User: An arginine stands beside a valine on one helix of my target, a transcriptional regulator, and a 91-residue minibinder lays its strands across the pair.

Target: MTSANSQSMKPATVAKKLGIYLPATPQEFQDSEISRADFAELQANPPEWLAELRRNGPHPRPVVAQKLNVSISGLARGGVEEALTTAEITALLQAPPAWLVAERSTHAAVRTEAQRVKDEAAKKDAKKARPAAE

Starting binder: SKLKLLYYVLIEVDFKNEDLISFLLSEEGEEVISEFSSEGEADYDIDPEKGIFNFYVEFDSEENIKKYISKLEEKFGIDIKYYIIKVLREQ

Modelled complex:
Amino acid sequence: MTSANSQSMKPATVAKKLGIYLPATPQEFQDSEISRADFAELQANPPEWLAELRRNGPHPRPVVAQKLNVSISGLARGGVEEALTTAEITALLQAPPAWLVAERSTHAAVRTEAQRVKDEAAKKDAKKARPAAE
Amino acid sequence: SKLKLLYYVLIEVDFKNEDLISFLLSEEGEEVISEFSSEGEADYDIDPEKGIFNFYVEFDSEENIKKYISKLEEKFGIDIKYYIIKVLREQ
Repeated sequence: MTSANSQSMKPATVAKKLGIYLPATPQEFQDSEISRADFAELQANPPEWLAELRRNGPHPRPVVAQKLNVSISGLARGGVEEALTTAEITALLQAPPAWLVAERSTHAAVRTEAQRVKDEAAKKDAKKARPAAE
Repeated sequence: SKLKLLYYVLIEVDFKNEDLISFLLSEEGEEVISEFSSEGEADYDIDPEKGIFNFYVEFDSEENIKKYISKLEEKFGIDIKYYIIKVLREQ
């Protein structure tokens, strides 16, 4: 049910924010428009279906990528085109195939470079923020 | 083996900008990415302590990143905070 007192979100958007696989949610959730108040309530007091999805999956490919420390493009290169359960992700982590090892290396390099670039930008902004000397 | 230069954009979005986040996560958002990227499926992560949504997309070139950012800025009427990330990958 949609709350009348705030802006509403589509179920697909809420599912992505919650990190859950939309097709595995209750039909009532999929048919609703979700207010900011409803979203806050879902986060504060997750119903059992939400807790179950977060725990066991199936997880959407973006969450699978995050859990495996690869990009979504890296999942595609590795042939992972579907949602995976926690058990399936765990199996991949326990016995990583060659594509996963390679993709994890690339993903780590991207994240390291991203942090370096952000740090350089922060240093530059700090210099600009100082008053003119003298 | 040969090294390939990979280009990524990192877009930092405050959680309060729900319209931009919704668009970036939408099918429409993916269609706009495809206008500028042959490689790109989007990644994201969240920094809940800072209230920041981090959005990553691979692009073919720095020029295509700038075109993509310009289209987003025009659509939403805002300045978008982004970083261009370059990494080398062995093929």

Reply: Every structure and every shift in binding here is computed, not measured. Each candidate is built from and compared with the reference, the best design so far.

User: Binder E30 only grazes target K16. Should E30L be considered a downgrade?

Reply: No, it is predicted to be a lateral move, and the reference stays. Leucine finds no steady partner, and binder E41 loses its salt bridge to target R61. Position 30 apparently contributes little in this design.

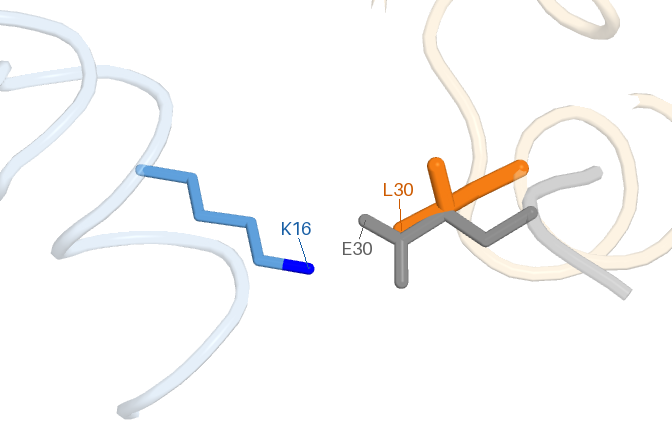
E30L near target K16, with the old side chain gray, the new one orange and the target's residues blue. The close-ups each come from a single predicted structure, whose polar contacts are dashed; some don't hold up in repeat predictions, and the text doesn't count them.

User: E18 brushes target R36. Would you expect E18D to help?

Reply: No, predicted engagement seems unaffected, so E18 stays. The shorter acid rests against R36 and forms salt bridges with it and target K17, without evident benefit.

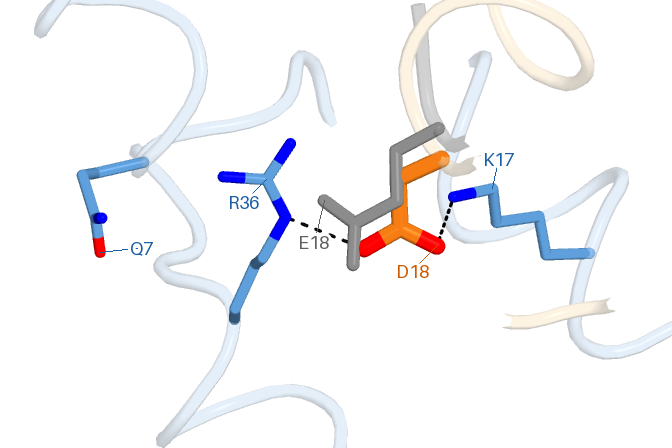
E18D with target K17 and R36.

User: S22 has no steady contact, Y44 leans on target P62, and D45 pairs with target R111. Can I order S22D, Y44H and D45E together without losing binding?

Reply: Yes, predicted binding improves, and this becomes the reference. D22 bridges target K17 and R36, H44 makes a backbone hydrogen bond with target Q66, and E45 keeps the R111 pairing. An acid between two basic side chains plausibly helps, but no single replacement can take the credit.

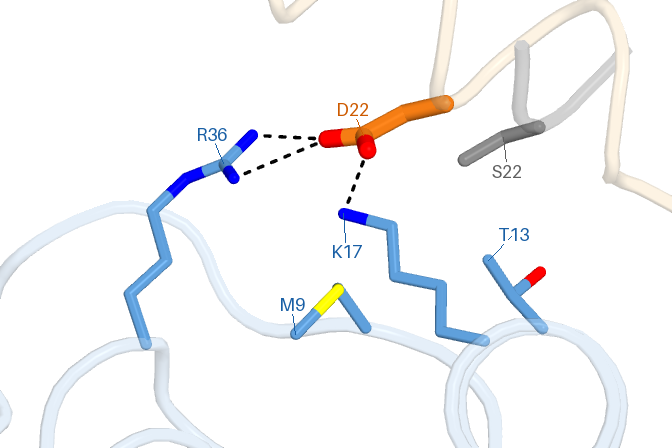
S22D with target M9, T13, K17 and R36.

User: E30 now forms a salt bridge with target K16. Rate E30K: helps, hurts or neutral?

Reply: It hurts in the prediction and is dropped. K30 has no steady contact, the binder shifts, and D22 loses both salt bridges. Placing one lysine near another probably turns attraction into repulsion.

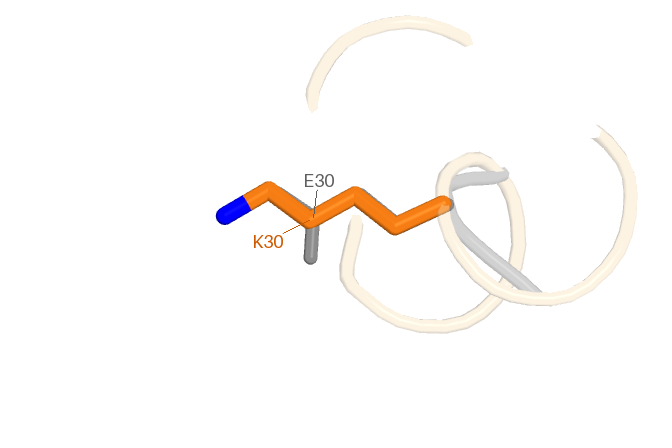
E30K, with the old binder laid onto the new pose and no target residue near enough to draw.

User: L6 skims target R77 and T106, Y83 lies against target V117 and K118, and K86 grazes target E113. Is the candidate with L6Y, Y83Q and K86Y predicted to bind more strongly?

Reply: No, it appears to bind far more weakly and is set aside. Y6 has no steady partner, Q83 keeps only V117, and Y86 still just grazes E113. Losing the ring against K118 may matter, though the three effects cannot be separated.

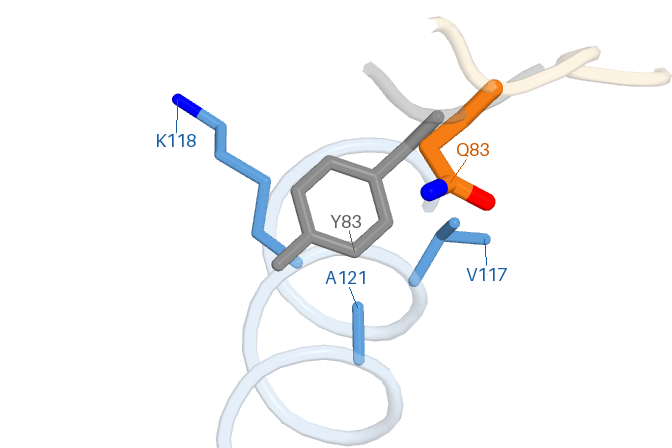
Y83Q with target V117, K118 and A121.

User: R89 touches target R77 and T106 and pairs with target E103. Is R89A a downgrade?

Reply: No, it is a predicted upgrade and the new reference. A89 keeps only T106, while binder Y8 gains packing and a hydrogen bond with target S71. Relieving the repulsion between R89 and R77 probably outweighs the lost salt bridge.

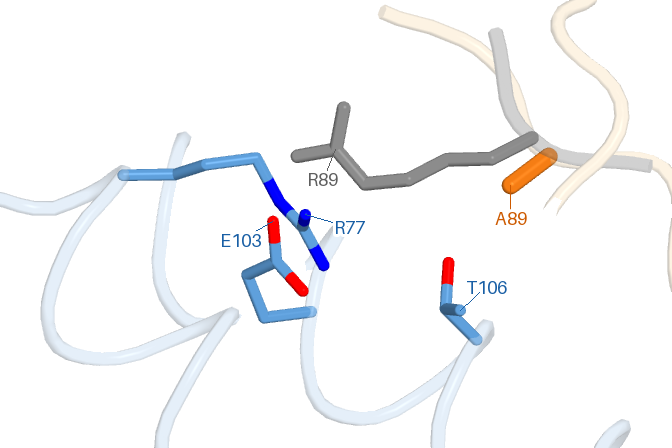
R89A with target R77, E103 and T106.

User: E18 now pairs with target R36, L25 rests on target K16 and K17, and E45 pairs with target R111. Would you expect E18Y, L25E and E45Q together to help?

Reply: No, they should greatly hinder engagement, so the reference stands. Y18 only packs against R36, E25 trades its packing for a backbone hydrogen bond with K16, and Q45 hydrogen-bonds to R111. Two salt bridges and a nonpolar contact vanish together, and any of them could be responsible.

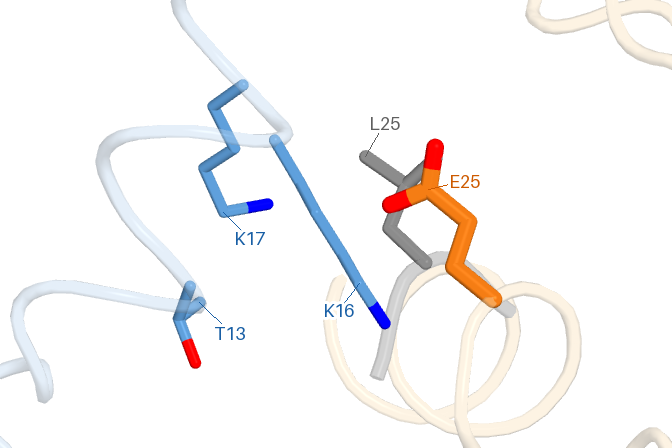
L25E with target T13, K16 and K17.

User: Y82 has no steady contact with the target. Can I order Y82K without risking binding?

Reply: No, predicted binding drops, so Y82 stays. K82 makes no steady contact either, and although binder L25 gains a backbone hydrogen bond with target K16, the contacts do not explain the loss.

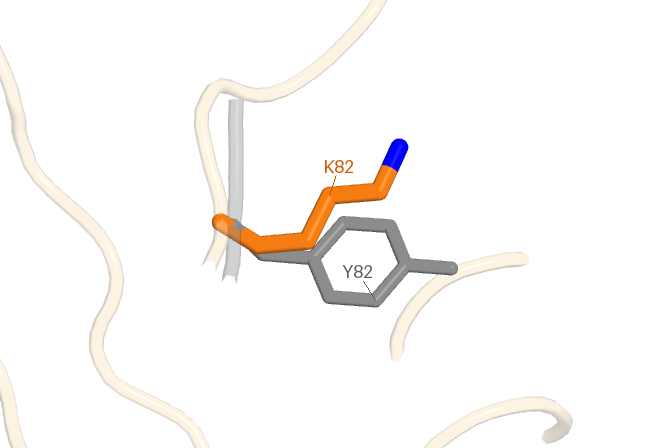
Y82K, with no target residue near enough to draw.

User: Y8 touches target S71 and V110, and E30 pairs with target K16. D43 sits against target S71 and I72, hydrogen-bonding to the I72 backbone. How do you rate Y8R, E30M and D43Y together?

Reply: They are predicted to hurt badly and are not kept. R8 retains only V110, M30 grazes K16, and Y43 merely brushes target I72 and H107. Binder Y56 also loses its hold on target V110 and R111. A small acid may fit beside the S71 loop better than a bulky ring, but that replacement is not isolated.

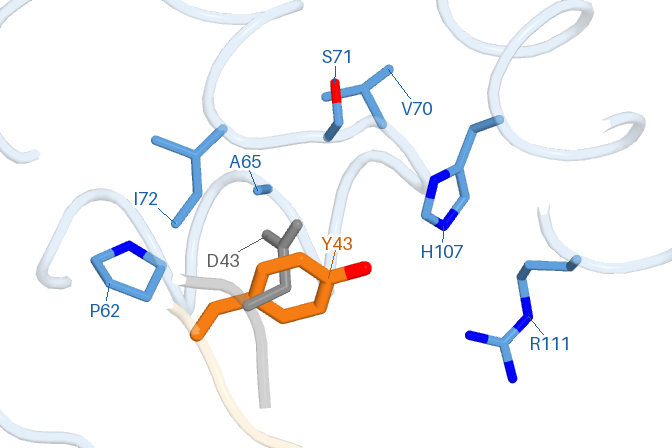
D43Y with target residues including S71, I72 and H107.

User: L25 lies along target K16 and K17. Is L25G predicted to bind more strongly?

Reply: No, it appears far weaker, and leucine stays. G25 hardly reaches K16, the binder shifts, Y8 leaves target S71, and D22 loses K17. Leucine probably seats this helix against the nonpolar stems of the lysines, and glycine may also loosen the helix itself.

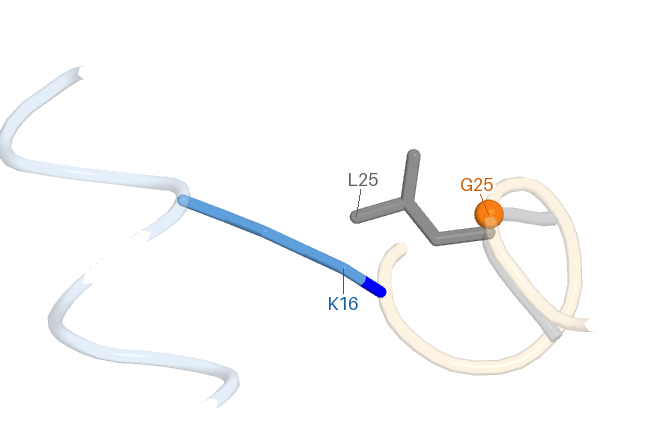
L25G near target K16, with the old binder laid onto the new pose.

User: Y56 covers target V110 and R111. Should I count Y56W as a downgrade?

Reply: No, it is a predicted upgrade and becomes the reference. W56 keeps both contacts and reaches target A114. The larger ring may cover more of this helix's nonpolar surface, though that is a tentative explanation.

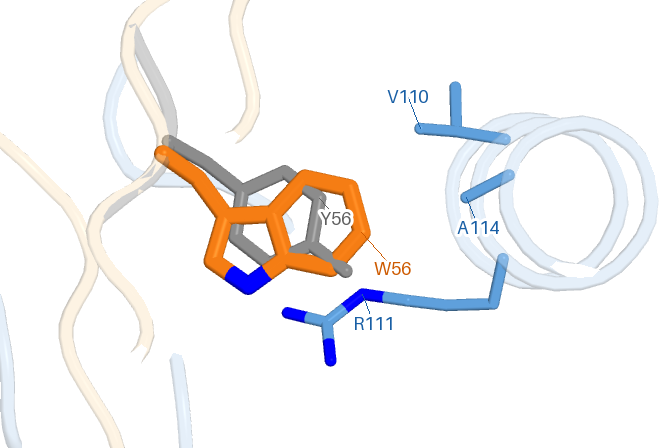
Y56W with target V110, R111 and A114.

User: E30 still pairs with target K16. Would you expect E30D to help?

Reply: No, modelled engagement is about the same, and E30 stays. D30 keeps the salt bridge, suggesting that charge matters more than length here.

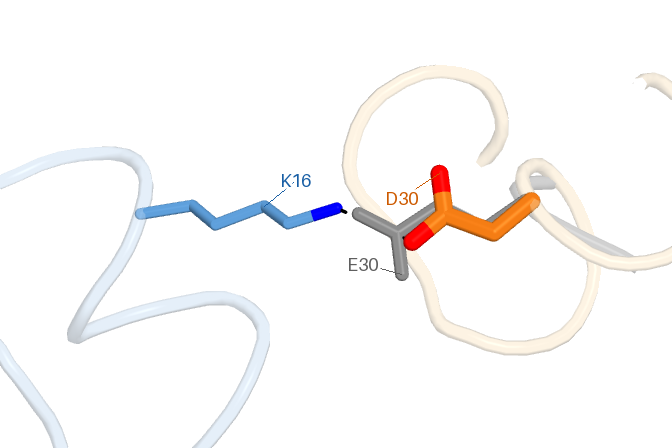
E30D with target K16.

User: Can I order E30A, at that same partner of target K16, without losing binding?

Reply: No, binding is expected to drop, so it is not adopted. A30 has no steady contact, and binder E27 slips off target A12. The acid seems useful once its salt bridge forms, which could explain why leucine was tolerated in the starting design, where E30 only grazed K16.

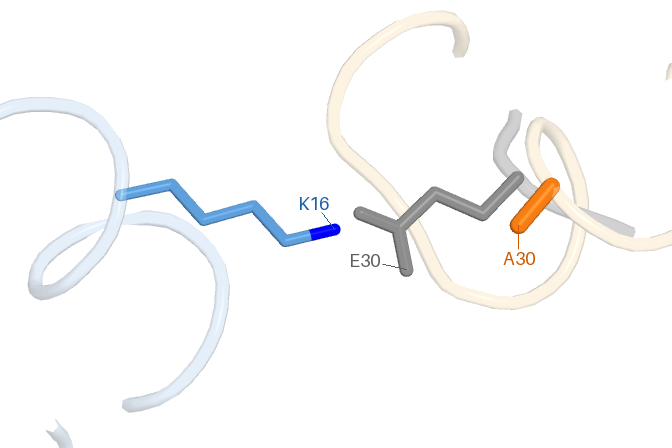
E30A with target K16.

User: H44 has its backbone hydrogen bond with target Q66, E45 pairs with target R111, and W56 covers target V110, R111 and A114. Rate H44Y, E45D and W56Y together.

Reply: They hurt greatly in the prediction, and the reference stands. All three restore starting residues. Y44 only skims target K16 and P62, D45 keeps R111, and Y56 loses A114. Tyrosine at 56 already ranks below tryptophan on its own, but the shares of positions 44 and 45 remain unknown.

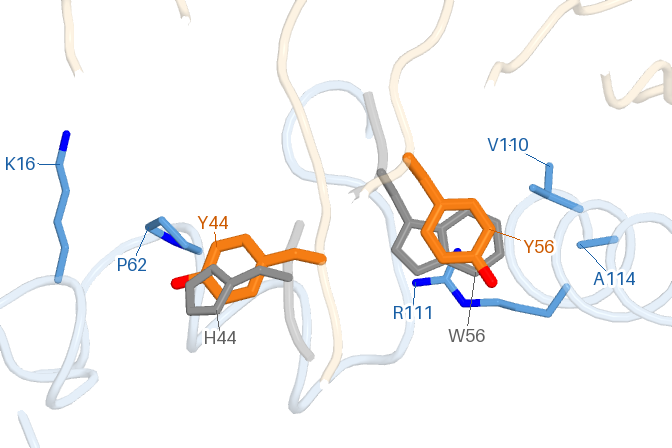
W56Y and H44Y with target K16, P62, V110, R111 and A114.

User: Starting again from W56 on target V110, R111 and A114, is W56Q predicted to bind more strongly?

Reply: No, it appears comparable, so W56 stays. Q56 just grazes V110, and binder Y8 loses target S71. Ring coverage therefore cannot be the whole story, and the contacts do not explain why glutamine matches tryptophan when tyrosine falls short.

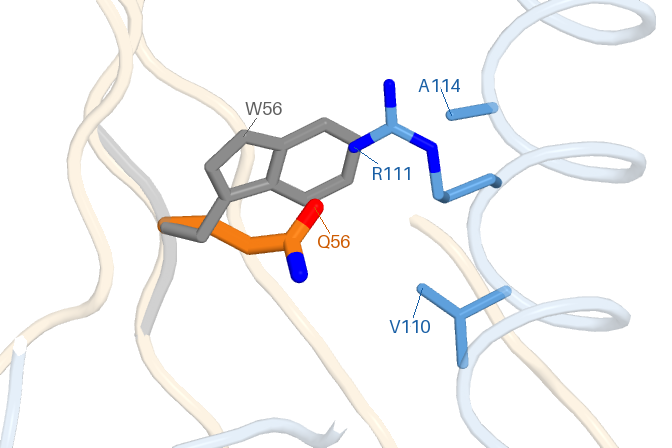
W56Q with target V110, R111 and A114.

User: E58 rests on target S73 and forms a salt bridge with target R77. Is E58T a downgrade?

Reply: Yes, a large predicted downgrade, and it is not kept. T58 has no steady contact, while binder Y8 loses target S71 and binder E27 loses target A12. Threonine probably lacks both the reach and the charge to hold R77.

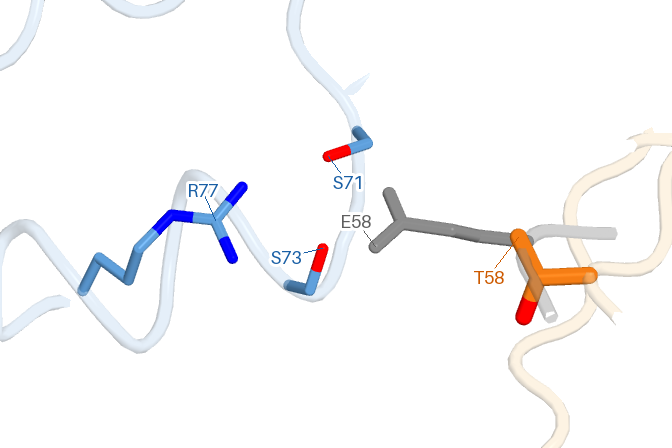
E58T with target S71, S73 and R77.

User: Which design comes out best, and what does this target want?

Reply: The best carries S22D, Y44H, D45E, Y56W and R89A. It is predicted to bind far better than the start, with a confidently modelled interface.

Final binder: SKLKLLYYVLIEVDFKNEDLIDFLLSEEGEEVISEFSSEGEADHEIDPEKGIFNFWVEFDSEENIKKYISKLEEKFGIDIKYYIIKVLAEQ

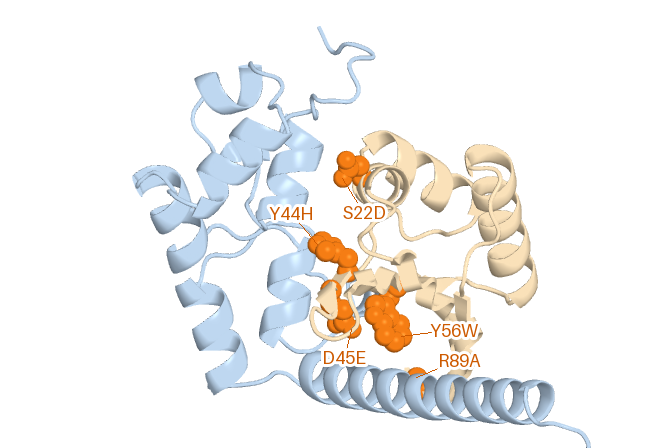
The final complex, with the target pale blue, the binder pale orange and side chains that differ from the start as orange spheres.

The predictions favor acids facing this target's many basic residues. The clearest cases are binder E58 at target R77 and either acid at position 30 beside target K16. Binder E18 and D22 at target R36, and E45 at target R111, fit that pattern on less direct evidence.

They also favor leucine at binder position 25 against target K16 and K17, and alanine over arginine at 89. Tryptophan at 56 beats tyrosine, although glutamine does about as well. Binder Y8 and D43 at the target's S71 loop, H44 at target Q66 and Y83 at target V117 and K118 look worth keeping, but are changed only in groups.

The changes to avoid, by these predictions, are positive charge near target K16 or R77, glycine at binder position 25, removing an acid from an established salt bridge, and lysine at 82, even though that position makes no steady contact.